# Shaping a minibinder against a halobacterial output domain

Our target was a halobacterial output domain-containing protein from Natronococcus, and the sequence we used may be just one domain of it.

Target sequence: MSVSPPSDRLTPIDDAAGRTVYYDADRDTYHVWWTDDGPQSASTALVLAVGAVLETDPAELEALSRRVDPDALDALFSHWARHGLESGRVSFQFARCSVTGYASGEFRIELPDSD

The site combined a helical stretch, running from S65 to H79 with a short loop at V68 and D69, and a strand from G88 to F92, preceded by E86 and S87. Facing it was an 83-residue minibinder.

Starting binder: SEENRKKLLKIAEEVKGYEKGKKDATIELIEIMENMVIFVVSSGENIYRVVVVTLEGDEIDIKIKSFDSKEDALKKVEEVKNN

The predicted pose of the binder on its target:
Amino acid sequence: MSVSPPSDRLTPIDDAAGRTVYYDADRDTYHVWWTDDGPQSASTALVLAVGAVLETDPAELEALSRRVDPDALDALFSHWARHGLESGRVSFQFARCSVTGYASGEFRIELPDSD
Amino acid sequence: SEENRKKLLKIAEEVKGYEKGKKDATIELIEIMENMVIFVVSSGENIYRVVVVTLEGDEIDIKIKSFDSKEDALKKVEEVKNN
């Protein structure tokens, strides 16, 4: 089941390789949802979404491996997708953004100095 | 609690097993406390990750921060332990 935007305050801003990135104006945060039913890994989905948020070619971003192990991140999200009764989150900085990933498959991205 | 400690110990064992399968990663430190476990993991390019796993009720909260030196990573560990 795909996760739809939960309220009318979430507006689409871009289409990161087939995944819509949404903006929450109340919190000044960006959101993308990953699901385990496509060819794209969670780490790839995150990098593409951050590229869309920063309006930067993903190839020009710092390497995600500099901040987190992409294979470990992918394994974690695949685990969460297969075991839907677990809940959890992972938080880290990437490309100067604050990133939180949730067991639901959501990534929440917050720009620097947006607080 | 005893259930939280059992979960944290299981997480620590899974991370140890995962790291044994990674050719360029080393666990430098594991600290197990009442409701959290702290890892310091290095990779071969002077990257040190402090991974803090906290149990908040039924939810697992994982926070990761990267450092350019082991010294800075260990300072973060002490900071976390004192909060």

All structures were computed, and every change in binding reflects a model's assessment of the interface rather than a measurement.

At the start, the binder's fourth strand paired with the target's strand, backbone to backbone. Its first helix lay against the target's A72, and its third strand reached the target's S65 to V68. Each variant introduced mutations into the best binder so far, which we'll call the parent.

## The first helix and the paired strand

We began with Y18→W + K63→V, and predicted binding to the target dropped. In the binder's first helix, Y18 had hydrogen-bonded to the target's D69 and the backbone of A72. Tryptophan traded those bonds for packing on A75 and L76. Position 63, in the fourth strand, only grazed the target's S91 either way. Losing the tyrosine hydroxyl may have mattered, but the mutations were not separated.

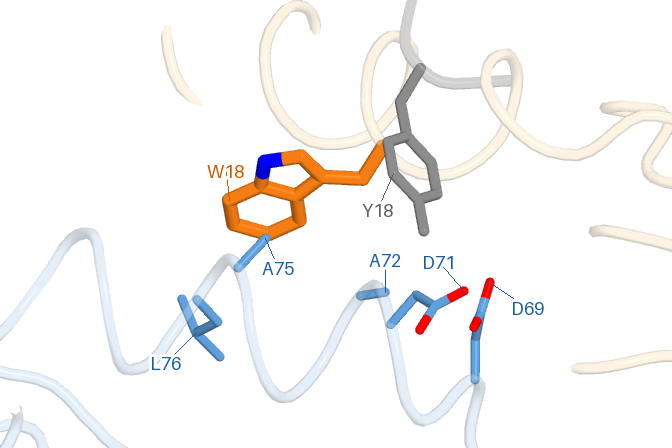
Y18→W beside the target's D69, A72, A75 and L76, with the old side chain gray, the new one orange and target residues blue. These views use one predicted model apiece and draw its polar contacts as dashes; the text counts only contacts that most of the models share.

With E56→P + I60→V, the complex was predicted to be more stable, and this became the parent. Proline removed a salt bridge from the binder's loop to the target's R89, while V60 kept the strand's backbone bonds to S87 and R89. The contacts did not explain the gain, though proline can stiffen a loop.

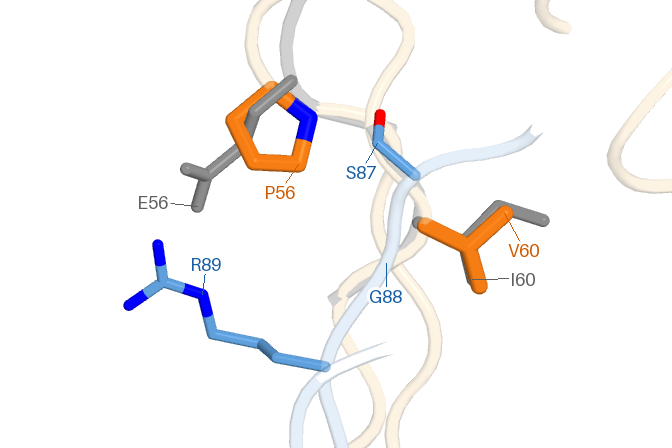
E56→P and I60→V near the target's S87, G88 and R89.

In the I47→M + D61→E variant, modelled recognition of the target was far poorer. Position 47, in the third strand, still rested on the target's R66, and position 61, in the fourth, on R89. Farther away, the binder's Y18 lost its hydrogen bonds and packed against the target's A75 and L76. That suggested a shifted fit, with no clear culprit.

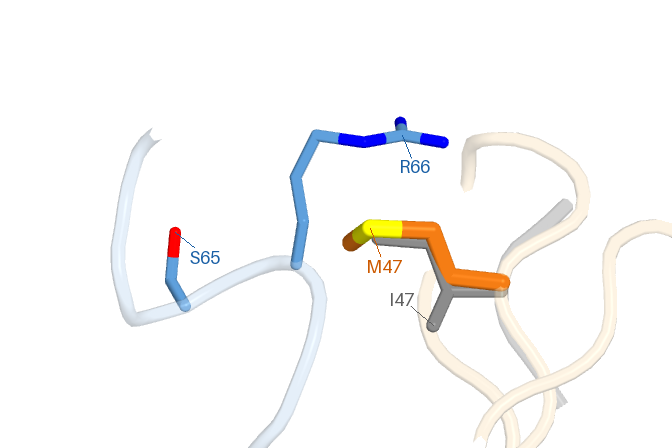
I47→M next to the target's S65 and R66.

The Y18→M + E19→Y + I64→V variant showed better predicted binding and became the parent. Methionine gave up tyrosine's hydrogen bonds but spread across the target's A72, A75, L76 and H79. The binder's E19 had sat near the target's like-charged D69, whereas Y19 packed on D69 and A72. In the fourth strand, V64 lost touch with the target's V90 but kept V68 and the backbone pairing with S91. Broader nonpolar packing and less repulsion plausibly helped, although no mutation could take the credit alone.

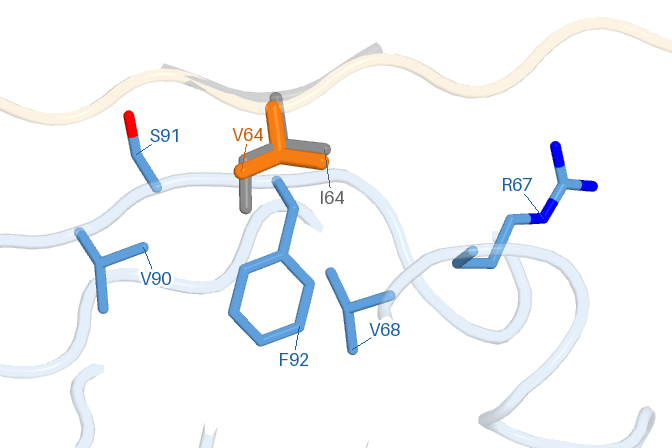
I64→V among the target's V68, V90, S91 and F92.

## The third and fourth strands

Compared with the parent, the binder carrying R49→E + I62→W + K63→Q showed a large loss of predicted affinity, and the model could not place it reliably. In the parent's third strand, R49 had hydrogen-bonded to the target's S65 backbone and lain against V68 and D69. In the fourth, I62 had packed on the target's L76 and V90, while K63 hardly reached S91. An acid near D69 or a bulky ring at 62 could each have been disruptive.

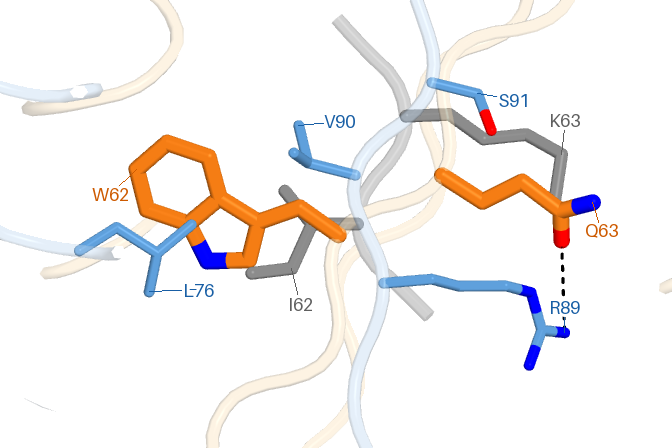
I62→W and K63→Q by the target's L76, R89, V90 and S91.

Next came I47→D + R49→Y + V60→L, and computed binding fell sharply. Y49 kept the bond to the target's S65 backbone and added packing on R67. Position 47 still only brushed the target's S65 and R66, and L60 stayed paired with R89. Little in these contacts accounted for the fall, though aspartate is generally a poor strand former.

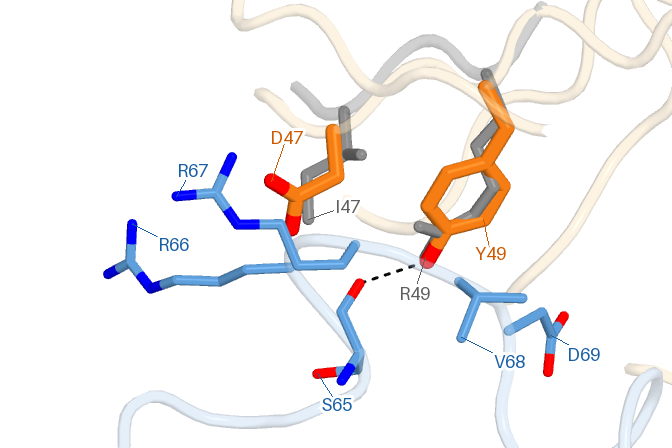
R49→Y and I47→D along the target's S65 to D69.

## The helix face and the strand's surroundings

Given E14→D + Y19→W, the complex was expected to be about as stable as before. The shorter acid at 14 lost a marginal contact with the target's H79. W19 kept the target's A72 but left D69, and the binder's M18 slipped off A72. These helix contacts apparently had some slack, and we kept the parent.

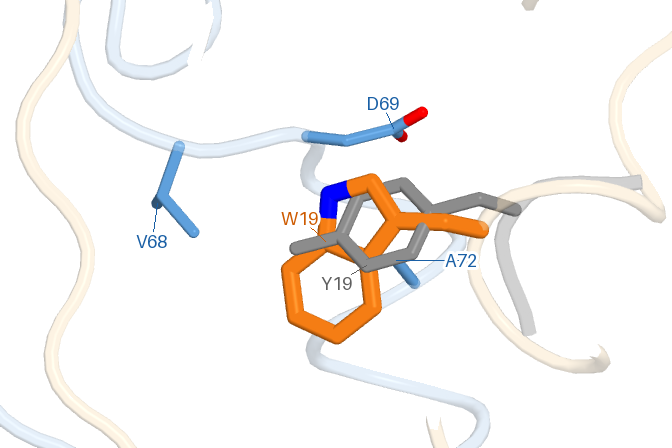
Y19→W near the target's V68, D69 and A72.

In the D61→Y + I62→Q variant, predicted recognition was much poorer, with no dependable arrangement of the complex. The binder's D61 had rested on the target's R89, and I62 on L76 and V90. A polar amide seemed a poor match for that greasy patch, but the tyrosine could have contributed too.

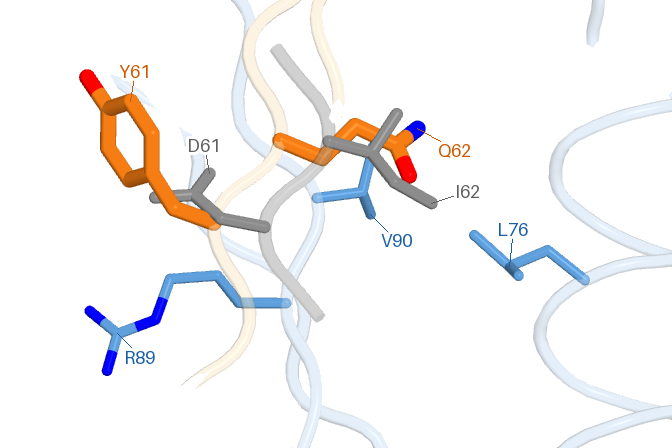
I62→Q and D61→Y, overlaid on the parent's pose, with the target's L76, R89 and V90.

The K63→F variant showed essentially unchanged binding in the model. Like lysine, phenylalanine only skimmed the target's S91, so the ring seemed to have little to pack against. The binder's K22 gained salt bridges to the target's D69 and D71, without a net benefit.

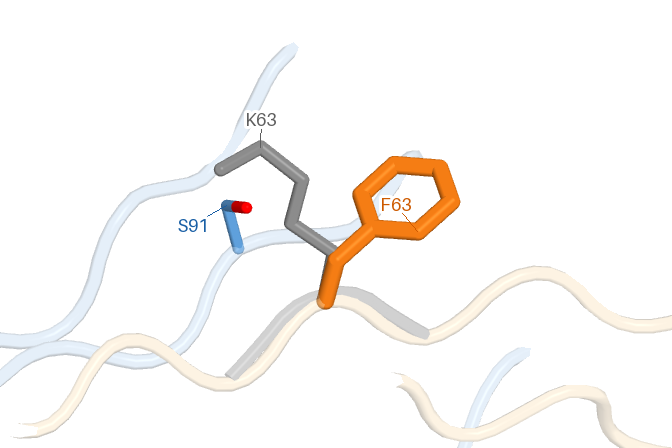
K63→F beside the target's S91.

Relative to the parent, the binder carrying E59→H showed no real change in predicted affinity. This loop residue exchanged a salt bridge with the target's R89 for a hydrogen bond to S87. The binder's D61 picked up a salt bridge to R89, perhaps compensating.

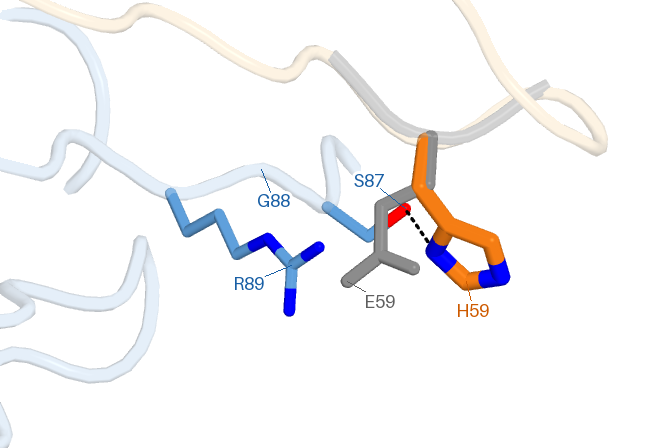
E59→H near the target's S87, G88 and R89.

## Around the target's helical stretch and strand

We tried R49→I, and modelled binding dropped steeply. Isoleucine lost the hydrogen bond to the target's S65 backbone and the packing on V68, and scarcely reached D69. Since this mutation came alone, position 49 clearly mattered to the prediction. A short, branched hydrocarbon presumably lacked both the reach and the polar tip this spot favored.

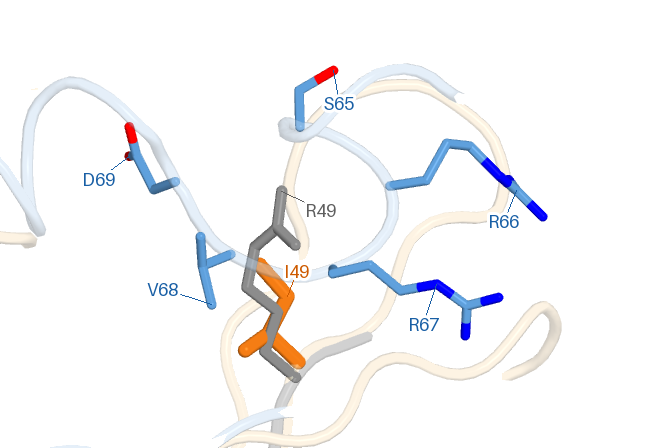
R49→I facing the target's S65 to D69.

With E14→T, the complex was predicted to stay about as stable. Threonine packed on the target's H79, which glutamate had only grazed, while the binder's Y19 lost contact with the target's D69. This position again looked tolerant.

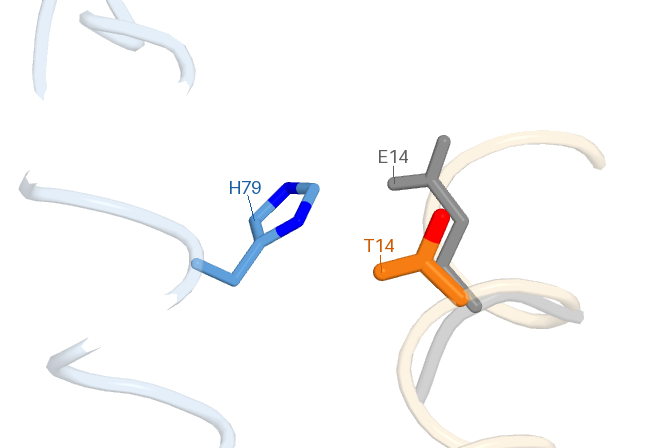
E14→T beside the target's H79.

In the E59→A + I62→V variant, computed recognition was poorer. Alanine lost the salt bridge to the target's R89, and the binder's D61 again formed one. Valine kept the backbone pairing and the target's V90 but no longer reached L76. Because histidine at 59 had shed the same salt bridge harmlessly, the shortened side chain at 62 was the likelier cause.

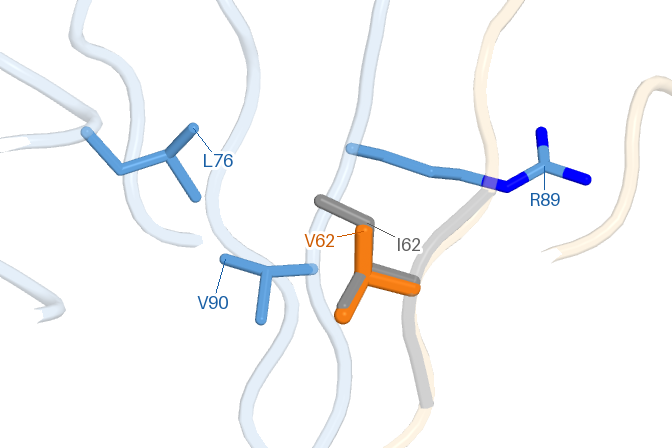
I62→V with the target's L76, R89 and V90.

The R49→Q variant showed about the same predicted binding. Glutamine preserved the hydrogen bond to the target's S65 backbone and packed on R67 and V68, though not D69. Set beside the isoleucine result, this suggested that reach and hydrogen bonding counted for more than positive charge. The parent kept its arginine.

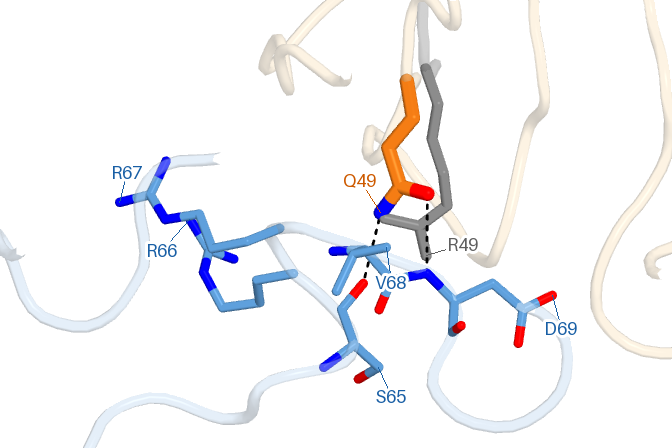
R49→Q along the target's S65 to D69.

## The loop after the first helix

Against the parent, the binder carrying K22→S showed a gain in predicted affinity, and it took over as parent. K22 had by now no lasting contact with the target. Serine hydrogen-bonded to the target's D69, and the binder's neighboring K23 gained a backbone hydrogen bond to D71. A short polar side chain may have let the loop settle against these acids better than a long, mobile lysine did.

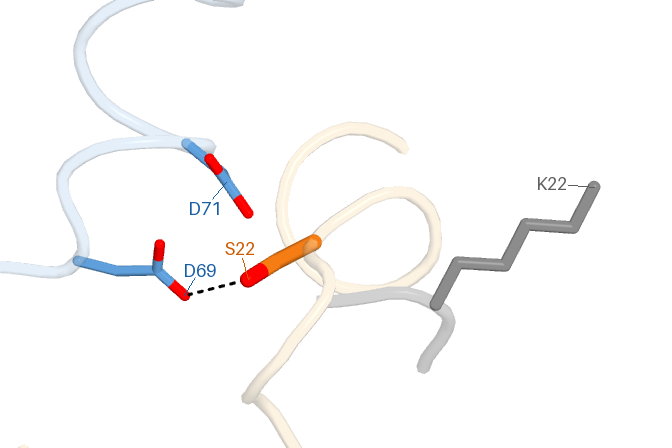
K22→S near the target's D69 and D71, with the earlier binder overlaid on the new pose.

## The sheet and the target's L76

We tried R49→Q + V60→I + V64→I, and binding held steady in the model. Q49 bonded to the target's backbone at S65 and R66. The restored isoleucines added packing, I60 on the target's E86 and I64 on V90. Extra contact brought no evident advantage, so the parent stayed.

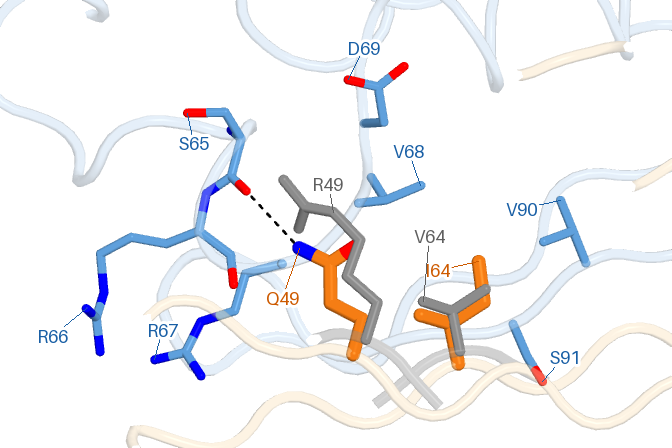
R49→Q and V64→I with the target's S65 to D69, V90 and S91.

With R49→E + I62→L, the complex was expected to be far less stable, and no trustworthy binding geometry emerged. Glutamate lacks arginine's ability to donate a hydrogen bond to the target's S65 backbone, and it would bring negative charge toward D69. Leucine stayed nonpolar but changed the shape offered to the target's L76 and V90. Their effects could not be disentangled.

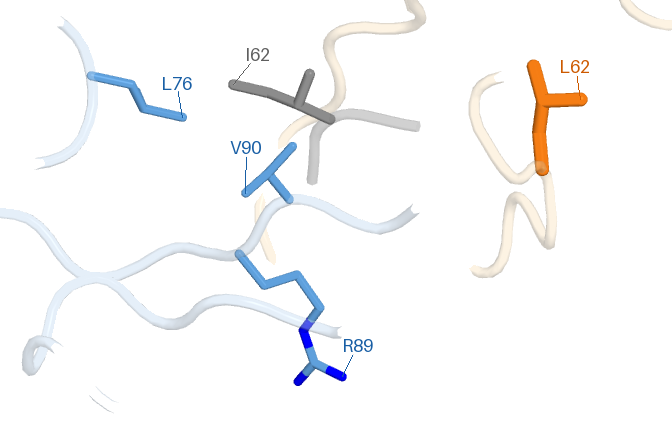
I62→L, overlaid on the parent's pose, by the target's L76, R89 and V90.

In the E14→F + I47→L + E59→A variant, predicted recognition was poorer. Phenylalanine replaced a hydrogen bond to the target's H79 with packing on L76 and H79, while the binder's M18 lost A75 and H79. Positions 47 and 59 still touched the target's R66 and S87, respectively. The ring may have crowded out methionine, though the binder's K23 also lost its backbone bond to the target's D71.

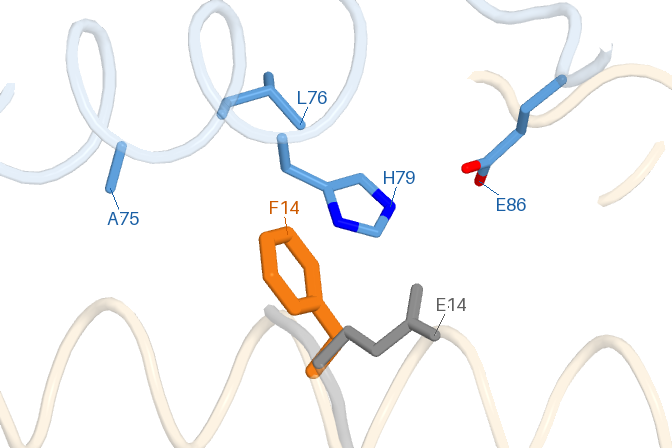
E14→F among the target's A75, L76, H79 and E86.

The I62→D variant showed far poorer predicted binding, and the model found no convincing way to seat it. Isoleucine had packed against the target's L76 and V90 while its backbone paired with R89 and S91. Aspartate would put a charge into that nonpolar patch and probably weaken the strand as well.

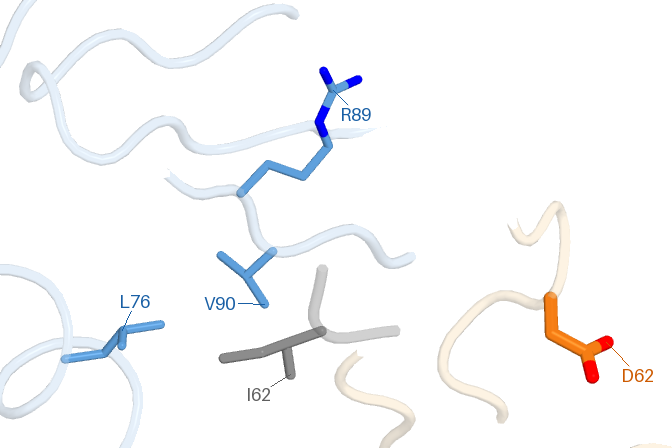
I62→D, overlaid on the parent's pose, near the target's L76, R89 and V90.

## What this target wants

The best design overall carried Y18→M + E19→Y + K22→S + E56→P + I60→V + I64→V. Its predicted binding was far better than the starting binder's, and its interface was modelled with confidence.

Final binder: SEENRKKLLKIAEEVKGMYKGSKDATIELIEIMENMVIFVVSSGENIYRVVVVTLPGDEVDIKVKSFDSKEDALKKVEEVKNN

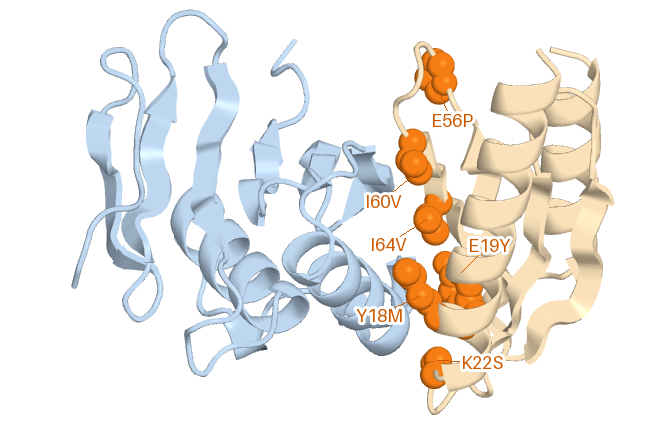
The whole final complex, with the target pale blue, the binder pale orange and side chains that differ from the start as orange spheres.

The predictions favored a binder strand paired with the target's S87, R89 and S91 through positions 60, 62 and 64. Valine or isoleucine served at 60 and 64. At 62 they favored isoleucine, spanning the target's L76 and V90. Every variant that replaced it fared worse, although only aspartate was tested alone.

At binder position 49, they favored a long hydrogen-bond donor, arginine or glutamine, reaching the target's S65 backbone. Tyrosine made that bond too, but appeared only in a combination that fared badly. On the binder's helix, the favored combination had methionine at 18 over the target's A72 to H79 and a neutral aromatic at 19. A small polar serine at 22 suited the target's D69.

Binder positions 14, 59 and 63 tolerated some substitutions, and salt bridges from the binder's loop to the target's R89 looked dispensable. The predictions argued most directly against aspartate at 62 and isoleucine at 49. More tentatively, they disfavored an acid at 49 and a bulky ring at 14 competing with M18.